The target was a BrnT family toxin from Alphaproteobacteria.

Target sequence: MFEWDEKKNRSCKEERGFDFSIVHDFDFATAVIFADDRKDYGEIRYKAYNMIAGVLYNVVFTLRGQNLRIISIRRVHEKEGKRYGF

Starting nanobody, numbered sequentially along the chain: EVQLVESGGGLVQAGDSLRLSCTASGRTSGSPIVAWFRQAPGKEREFVSVIIRRTGSTDYADSVRGRFSISADSAKNTVYLQMNSLKPEDTAVYYCAVANFYYNRDTGRNDTEIHWGQGTQVTVSS

This is the structural model for those sequences.
């Protein structure tokens, strides 16, 4: 199951024009995923890259019990995408 | 249907080493995240180490960095935690967790499942 902070979810919608529910269209099974070594006390973050309808996204998330917690979602420009084979 | 079995725990002396194994049976996604957590008596479960099996990317809690090493054997569907220079404060039940990702045909949406092992006890005496 996915979860998120509703304040961050609203901020994403206001600033970027989509909310975190777009994650249900994100294919993690074929995504390029890395551990993000920037730490948030006692918790490790991951970043995942994949396409949704031809647009490349970066999803930052962590594991919380039975849930995958979404931290942020952003669109990815071409230069960054090429670094990960997109 | 995914089951995780931890093994390799035991009773050791301070300064000793142990190697834990986490073996998954059943179907996993092509890019699972495998993490180790531990829980000491009376404390909350805490992160220890993680590996992204597809890329080999790893990270560690500060308390174990430089002493513990995580690795994967994709052919055996197994992840290892090598624990060196063990200290009494490493005493805990160690759990592995796997995040699986799948397409849910019933909802038409991508989803995730997180599976936990039953744990293996590590006890480090002084």
């Amino acid at each position: 199951m996915f979860e998120w902070d509703e304040k961050k979810n609203r901020s994403c919608k206001e600033e970027r024009g989509f909310d975190f529910s777009i994650v249900h269209d994100f294919d993690f099974a074929t995504a390029v995923i890395f551990a993000d070594d920037r730490k948030d006390y006692g918790e490790i973050r991951y970043k995942a890259y994949n396409m949704i309808a031809g647009v490349l996204y970066n999803v930052v998330f962590t594991l919380r019990g039975q849930n995958l917690r979404i931290i942020s979602i952003r669109r990815v420009h071409e230069k960054e995408g090429k670094r990960y084979g997109f | 249907e995914v089951q995780l079995v931890e093994s390799g725990g035991g009773l050791v002396q301070a300064g000793d080493s142990l190697r834990l194994s986490c073996t998954a049976s059943g179907r996993t996604s092509g890019s699972p995240i495998v993490a180790w957590f531990r829980q000491a008596p009376g404390k909350e479960r805490e992160f220890v180490s993680v590996i992204i099996r597809r890329t080999g990317s790893t990270d560690y809690a500060d308390s174990v960095r430089g002493r513990f090493s995580i690795s994967a054997d994709s052919a055996k569907n197994t992840v290892y935690l090598q624990m060196n220079s063990l200290k009494p404060e490493d005493t805990a039940v160690y759990y592995c967790a796997v995040a699986n990702f799948y397409y849910n045909r019933d909802t038409g949406r991508n989803d995730t499942e997180i599976h936990w092992g039953q744990g293996t006890q590590v006890t480090v005496s002084s």

All structures were computed, so every effect on binding is a prediction rather than a measurement.

## Step 1: positions 57 and 112

Ser57Arg and Thr112Met modified the starting binder, and its predicted affinity fell. In CDR2, Arg57 packed against target Phe34, which serine had only grazed. In CDR3, Met112 kept threonine's contacts with target Met1, Phe2 and Leu68. These contacts did not explain the decline.

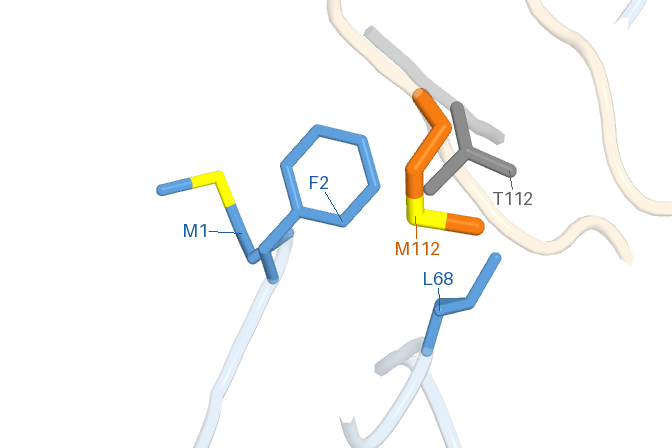
Thr112Met, with the old side chain gray, the new one orange, and target Met1, Phe2 and Leu68 blue. Dashes in these pictures mark polar contacts in a single prediction; a bond that most other predictions lack is treated as absent in the text.

## Step 2: positions 101 and 111

With Phe101Tyr and Asp111Tyr, the binder likely ranked far below the template, still the starting design. No reliable complex emerged. Phe101 had rested against target Phe28, Ala29 and Leu68, a nonpolar patch that might resist a hydroxyl, although the second swap could equally have been responsible.

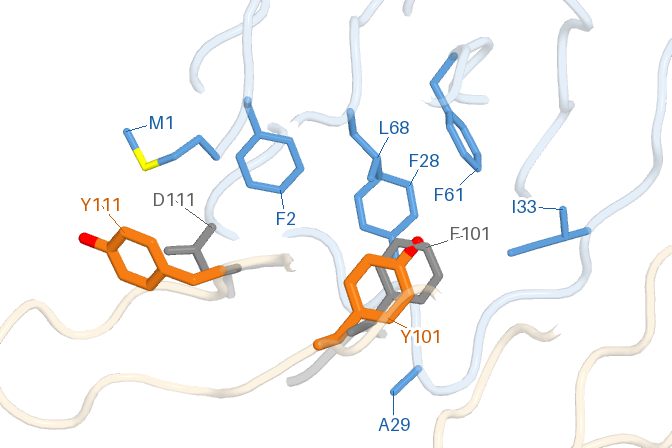
Phe101Tyr and Asp111Tyr near target Met1, Phe2, Phe28, Ala29 and Leu68.

## Step 3: positions 50, 59 and 109

Val50Trp, Asp59Leu and Arg109Asn probably made a worse binder. Trp50 added target Ala35 to valine's contact with Tyr46, while Leu59 and Asn109 still met target Ile44 and His24, respectively. The larger footprint brought no evident benefit.

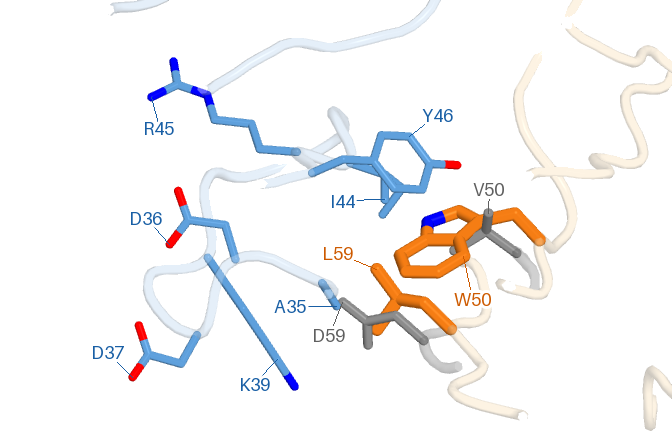
Val50Trp and Asp59Leu beside target Ala35, Ile44 and Tyr46.

## Step 4: positions 57 and 114

The consequence of Ser57Thr and Ile114Phe for complex formation was a predicted loss. Thr57 remained peripheral. Phe114 kept target Leu63 and Gln66 but exchanged Asn67 for Gly65, and binder Ile33 lost target Tyr46. The ring may have disturbed the fit.

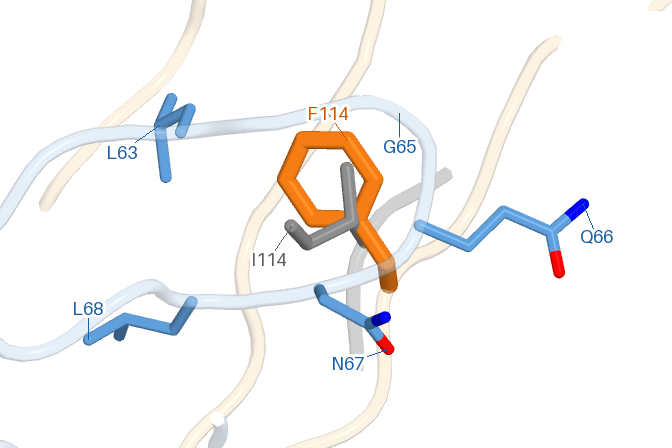
Ile114Phe against target Leu63, Gly65, Gln66 and Asn67.

## Step 5: positions 50, 101 and 112

The Val50Phe, Phe101Ile and Thr112Ser variant was predicted to bind less tightly than the template. Phe50 gained target Ala35 and Ile44, but Ile101 retained only Phe28 of its nonpolar patch. Ser112 added a hydrogen bond to target Met1 yet stopped packing against it. The smaller side chains plausibly covered too little surface.

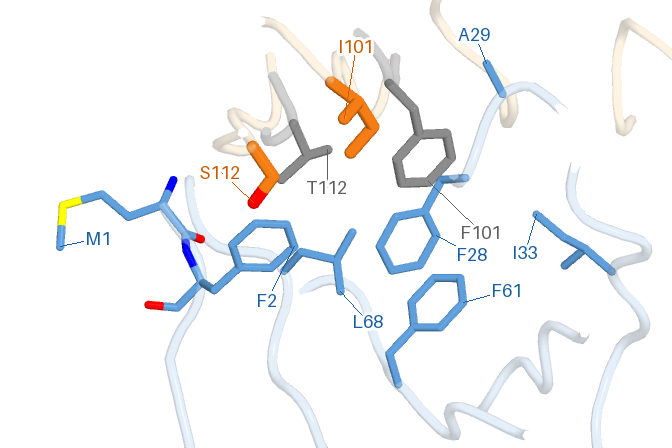
Thr112Ser and Phe101Ile near target Met1, Phe2, Phe28, Ala29 and Leu68.

## Step 6: positions 50 and 111

When Val50Leu and Asp111Tyr were introduced, modelled affinity dropped. Valine had packed against target Tyr46, and aspartate had brushed Met1 and Phe2, but the variant could not be placed confidently. Both uncertain complexes shared Tyr111, casting suspicion on it.

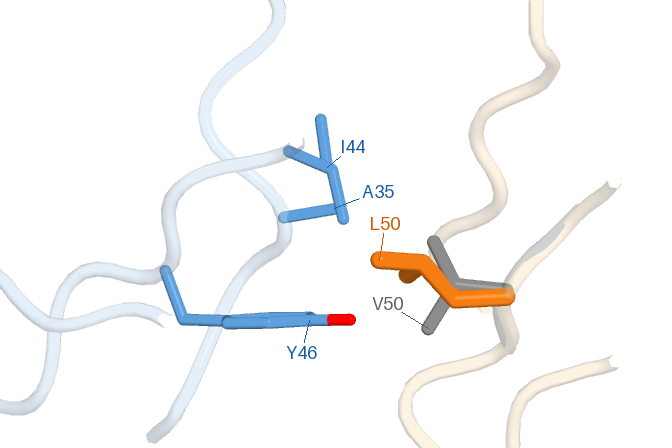
Val50Leu, laid onto the earlier design's pose, near target Ala35, Ile44 and Tyr46.

## Step 7: positions 99 and 110

Carrying Ala99Val and Asn110His, the binder likely ranked above the template and replaced it. Val99 kept the contact with target Leu63. His110 preserved the backbone pairing with target His24 and gave up a hydrogen bond to Phe26, but packed along the whole stretch from His24 to Asp27. Its flat, polar ring may have suited this partly acidic surface.

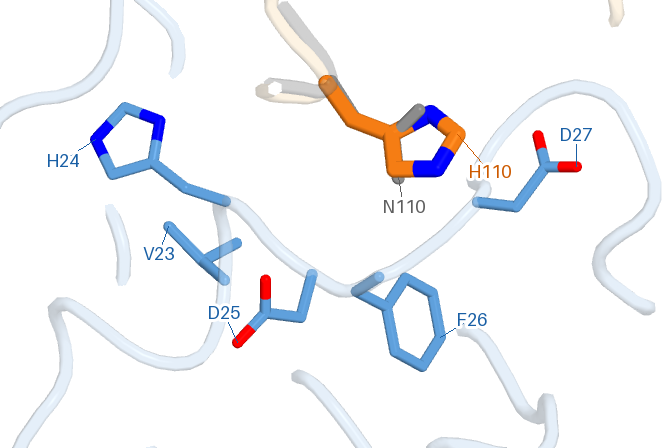
Asn110His alongside target His24, Asp25, Phe26 and Asp27.

## Step 8: positions 109 and 113

Arg109Asn and Glu113Gly probably gave a much worse binder, with no dependable pose. Arg109 had packed against target His24, whereas Glu113 had hardly reached Met1. Because Asn109 had allowed a defined complex in step 3, glycine may have loosened CDR3.

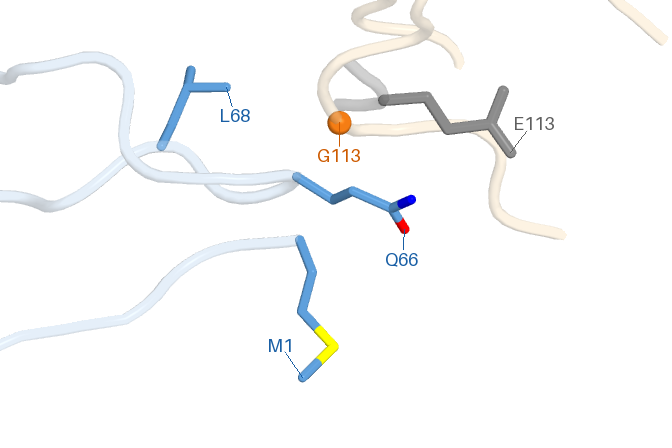
Glu113Gly near target Met1, Gln66 and Leu68.

## Step 9: positions 32 and 100

For Pro32Val and Asn100Asp, the computed consequence was a gain, and both entered the template. In CDR1, Val32 lightly touched target Phe28, Ala29 and Ile33, where proline had made no lasting contact. Position 100 stayed off the target, and binder Thr55 lost a hydrogen bond. The contacts offered little explanation, though loop shape may have mattered.

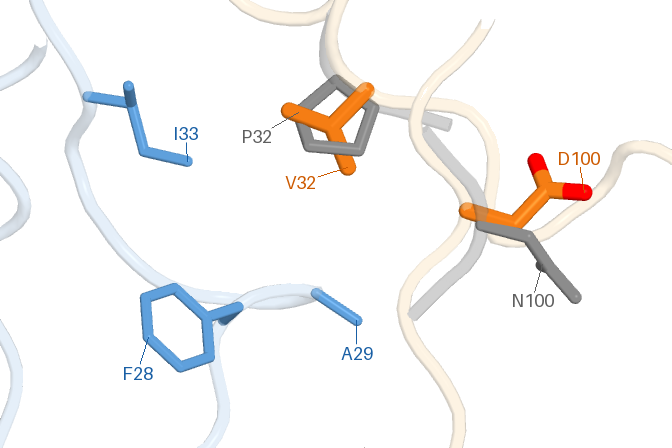
Pro32Val and Asn100Asp with target Phe28, Ala29 and Ile33.

## Step 10: positions 33, 99 and 110

The Ile33Phe, Val99Trp and His110Tyr variant was expected to bind more weakly than the template. Tyr110 reproduced histidine's contacts, Phe33 added target Leu63, and Trp99 bonded to the backbone of target Gln66. However, binder Phe37, Phe47 and Ile52 each lost packing, suggesting that the added bulk displaced neighbouring contacts.

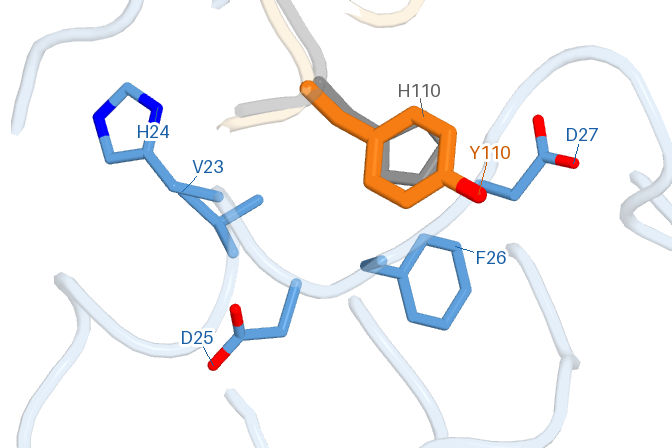
His110Tyr beside target His24, Asp25, Phe26 and Asp27.

## Step 11: positions 35 and 111

Ala35Leu and Asp111Pro altered the binder, and predicted affinity fell sharply. Leu35 reached target Leu63, while Pro111 lost aspartate's faint contacts. Next door, His110 lost its packing and a hydrogen bond with target His24. Proline's constrained backbone may have distorted this part of CDR3.

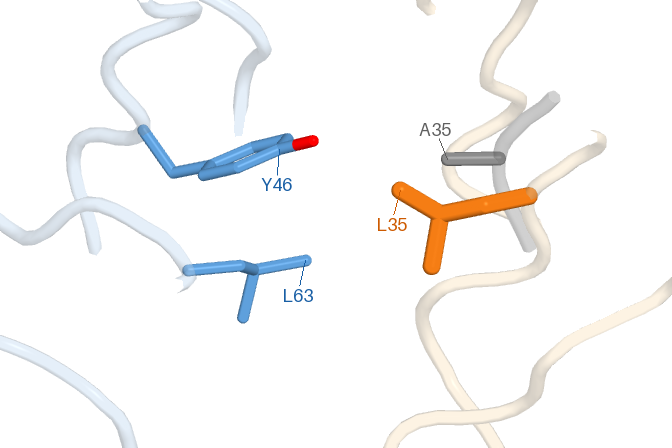
Ala35Leu near target Tyr46 and Leu63.

## Step 12: positions 32, 50 and 110

With Val32Met, Val50Phe and His110Ser, the binder likely stood far below the template. Ser110 still hydrogen-bonded to target His24 but lost all of histidine's packing. Met32 made no stable contact, and Phe50 added target Ile33. The pose shifted, separating binder Ile33 from target Tyr46 and Phe61, so the cost probably extended across the interface.

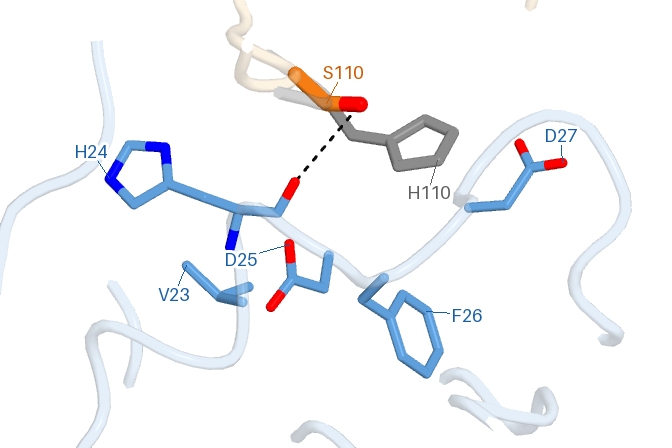
His110Ser beside target His24, Asp25, Phe26 and Asp27.

## Step 13: positions 54 and 59

Arg54Trp and Asp59His were probably neutral together, and the template was kept. Trp54 traded packing on target Thr30 for a hydrogen bond to the Ala29 backbone, and His59 met target Ala35 instead of Ile44. Binder Asp62 gained a salt bridge with target Lys39. Gains and losses may have balanced.

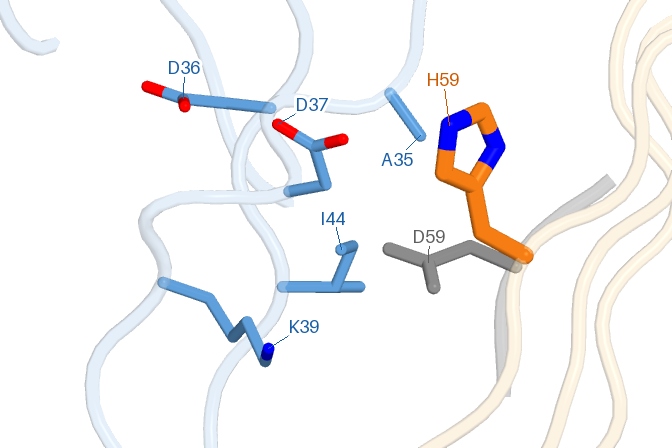
Asp59His near target Ala35, Lys39 and Ile44.

## Step 14: positions 52 and 108

Ile52Arg and Gly108Arg brought a predicted loss in binding. Arg52 bonded to the backbone of target Ala29 and Ala31 and kept Ile33, but abandoned Tyr46. Binder Phe101 lost target Ala29, and Arg108 made no lasting contact. A charged side chain seemed a poor substitute on this hydrophobic surface.

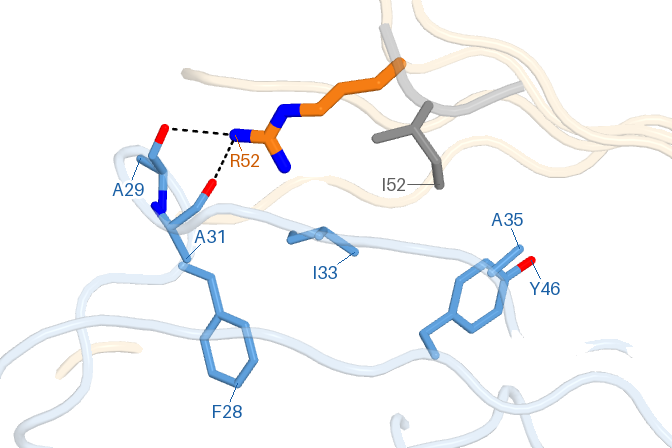
Ile52Arg among target Ala29, Ala31, Ile33 and Tyr46.

## Step 15: positions 109 and 111

The Arg109Ile and Asp111Tyr variant was modelled as binding far less tightly than the template. Ile109 packed against target His24 but could not supply arginine's hydrogen bond, and binder His110 also lost a bond to that residue. Tyr111 merely grazed target Phe2. Weaker anchoring at His24 may have contributed.

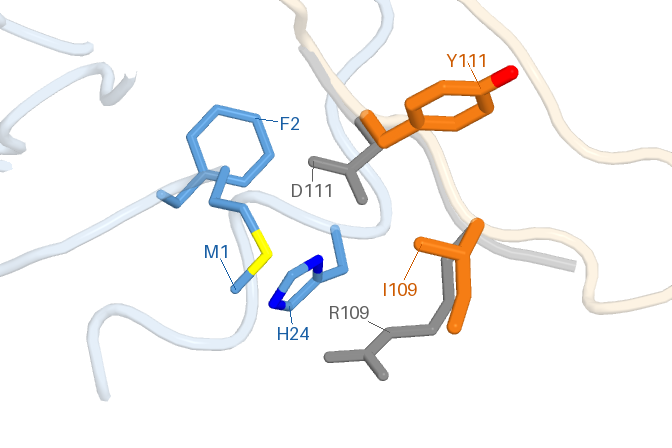
Arg109Ile and Asp111Tyr with target Met1, Phe2 and His24.

## Step 16: positions 31, 112 and 113

Through Ser31Ile, Thr112Tyr and Glu113Ala, predicted affinity rose, and the variant became the template. Ile31 and Ala113 made no persistent contact. Tyr112 kept threonine's packing partners, added target Asn67, and bonded to the backbone of Met1 and Leu68 in place of the earlier backbone pairing. A ring with a polar tip plausibly suited this site. Binder Thr55 and Ser57 also gained target Phe34, although Phe37 and Ile114 lost Leu63.

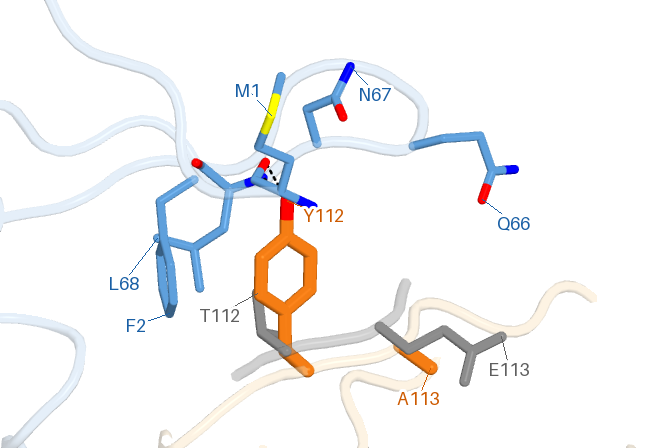
Thr112Tyr and Glu113Ala near target Met1, Phe2, Asn67 and Leu68.

## Step 17: positions 52, 54 and 111

Bearing Ile52Phe, Arg54Leu and Asp111Val, the binder likely ranked below the template. Phe52 added target Ala35, and Val111 lost a marginal contact. Leu54 kept target Thr30 but lacked arginine's bond to the Ala31 backbone. Binder Thr55 and Ser57 also lost bonds to the target backbone, which extra nonpolar contact apparently did not offset.

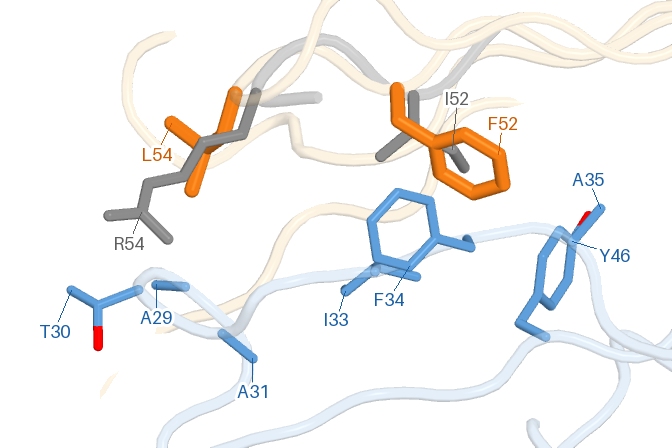
Ile52Phe and Arg54Leu near target Thr30, Ala31, Ile33, Ala35 and Tyr46.

## Step 18: positions 56 and 105

Gly56Arg and Arg105Tyr probably made little difference and were not retained. Neither position held a steady contact with the target before or after the swaps.

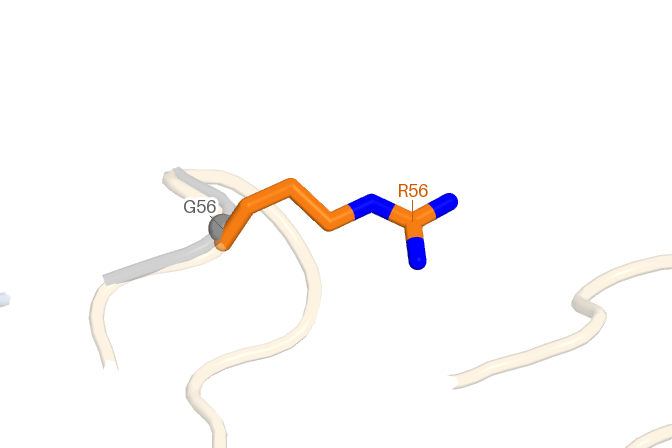
Gly56Arg, with no target residue close enough to be drawn.

## What the predictions favored

The best design came from step 16 and combined Ser31Ile, Pro32Val, Ala99Val, Asn100Asp, Asn110His, Thr112Tyr and Glu113Ala. It had a confidently modelled interface and was predicted to bind far better than the starting nanobody.

Final sequence: EVQLVESGGGLVQAGDSLRLSCTASGRTSGIVIVAWFRQAPGKEREFVSVIIRRTGSTDYADSVRGRFSISADSAKNTVYLQMNSLKPEDTAVYYCAVVDFYYNRDTGRHDYAIHWGQGTQVTVSS

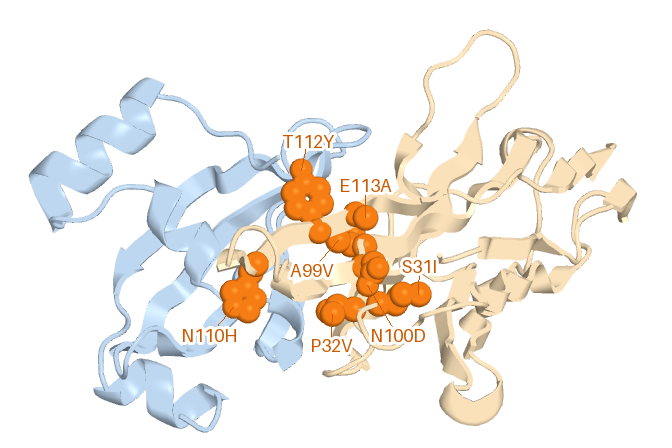
The final complex, with the target pale blue, the binder pale orange, and side chains that differ from the start as orange spheres.

Because swaps always came in groups, individual preferences remained inferences. The predictions favored moderately sized aliphatic residues at binder positions 33, 50 and 52 around target Tyr46, valine at 99 against Leu63, and isoleucine at 114 against Gln66 and Asn67. Rings suited three CDR3 sites: Phe101 on target Phe28, Ala29 and Leu68, His110 along His24 to Asp27, and Tyr112 between the target's N terminus and Leu68. Polar side chains at binder positions 54, 55 and 57 bonded to the target backbone, while Asp62 paired with target Lys39.

The predictions disfavored variants that enlarged Val50, put a charge at 52, shrank Phe101 or His110, or placed glycine at 113. Every variant that replaced Arg109 or Asp111 also fared worse, even though Asp111 scarcely touched the target. Added bulk appeared useful only where the surrounding packing and hydrogen bonds largely survived.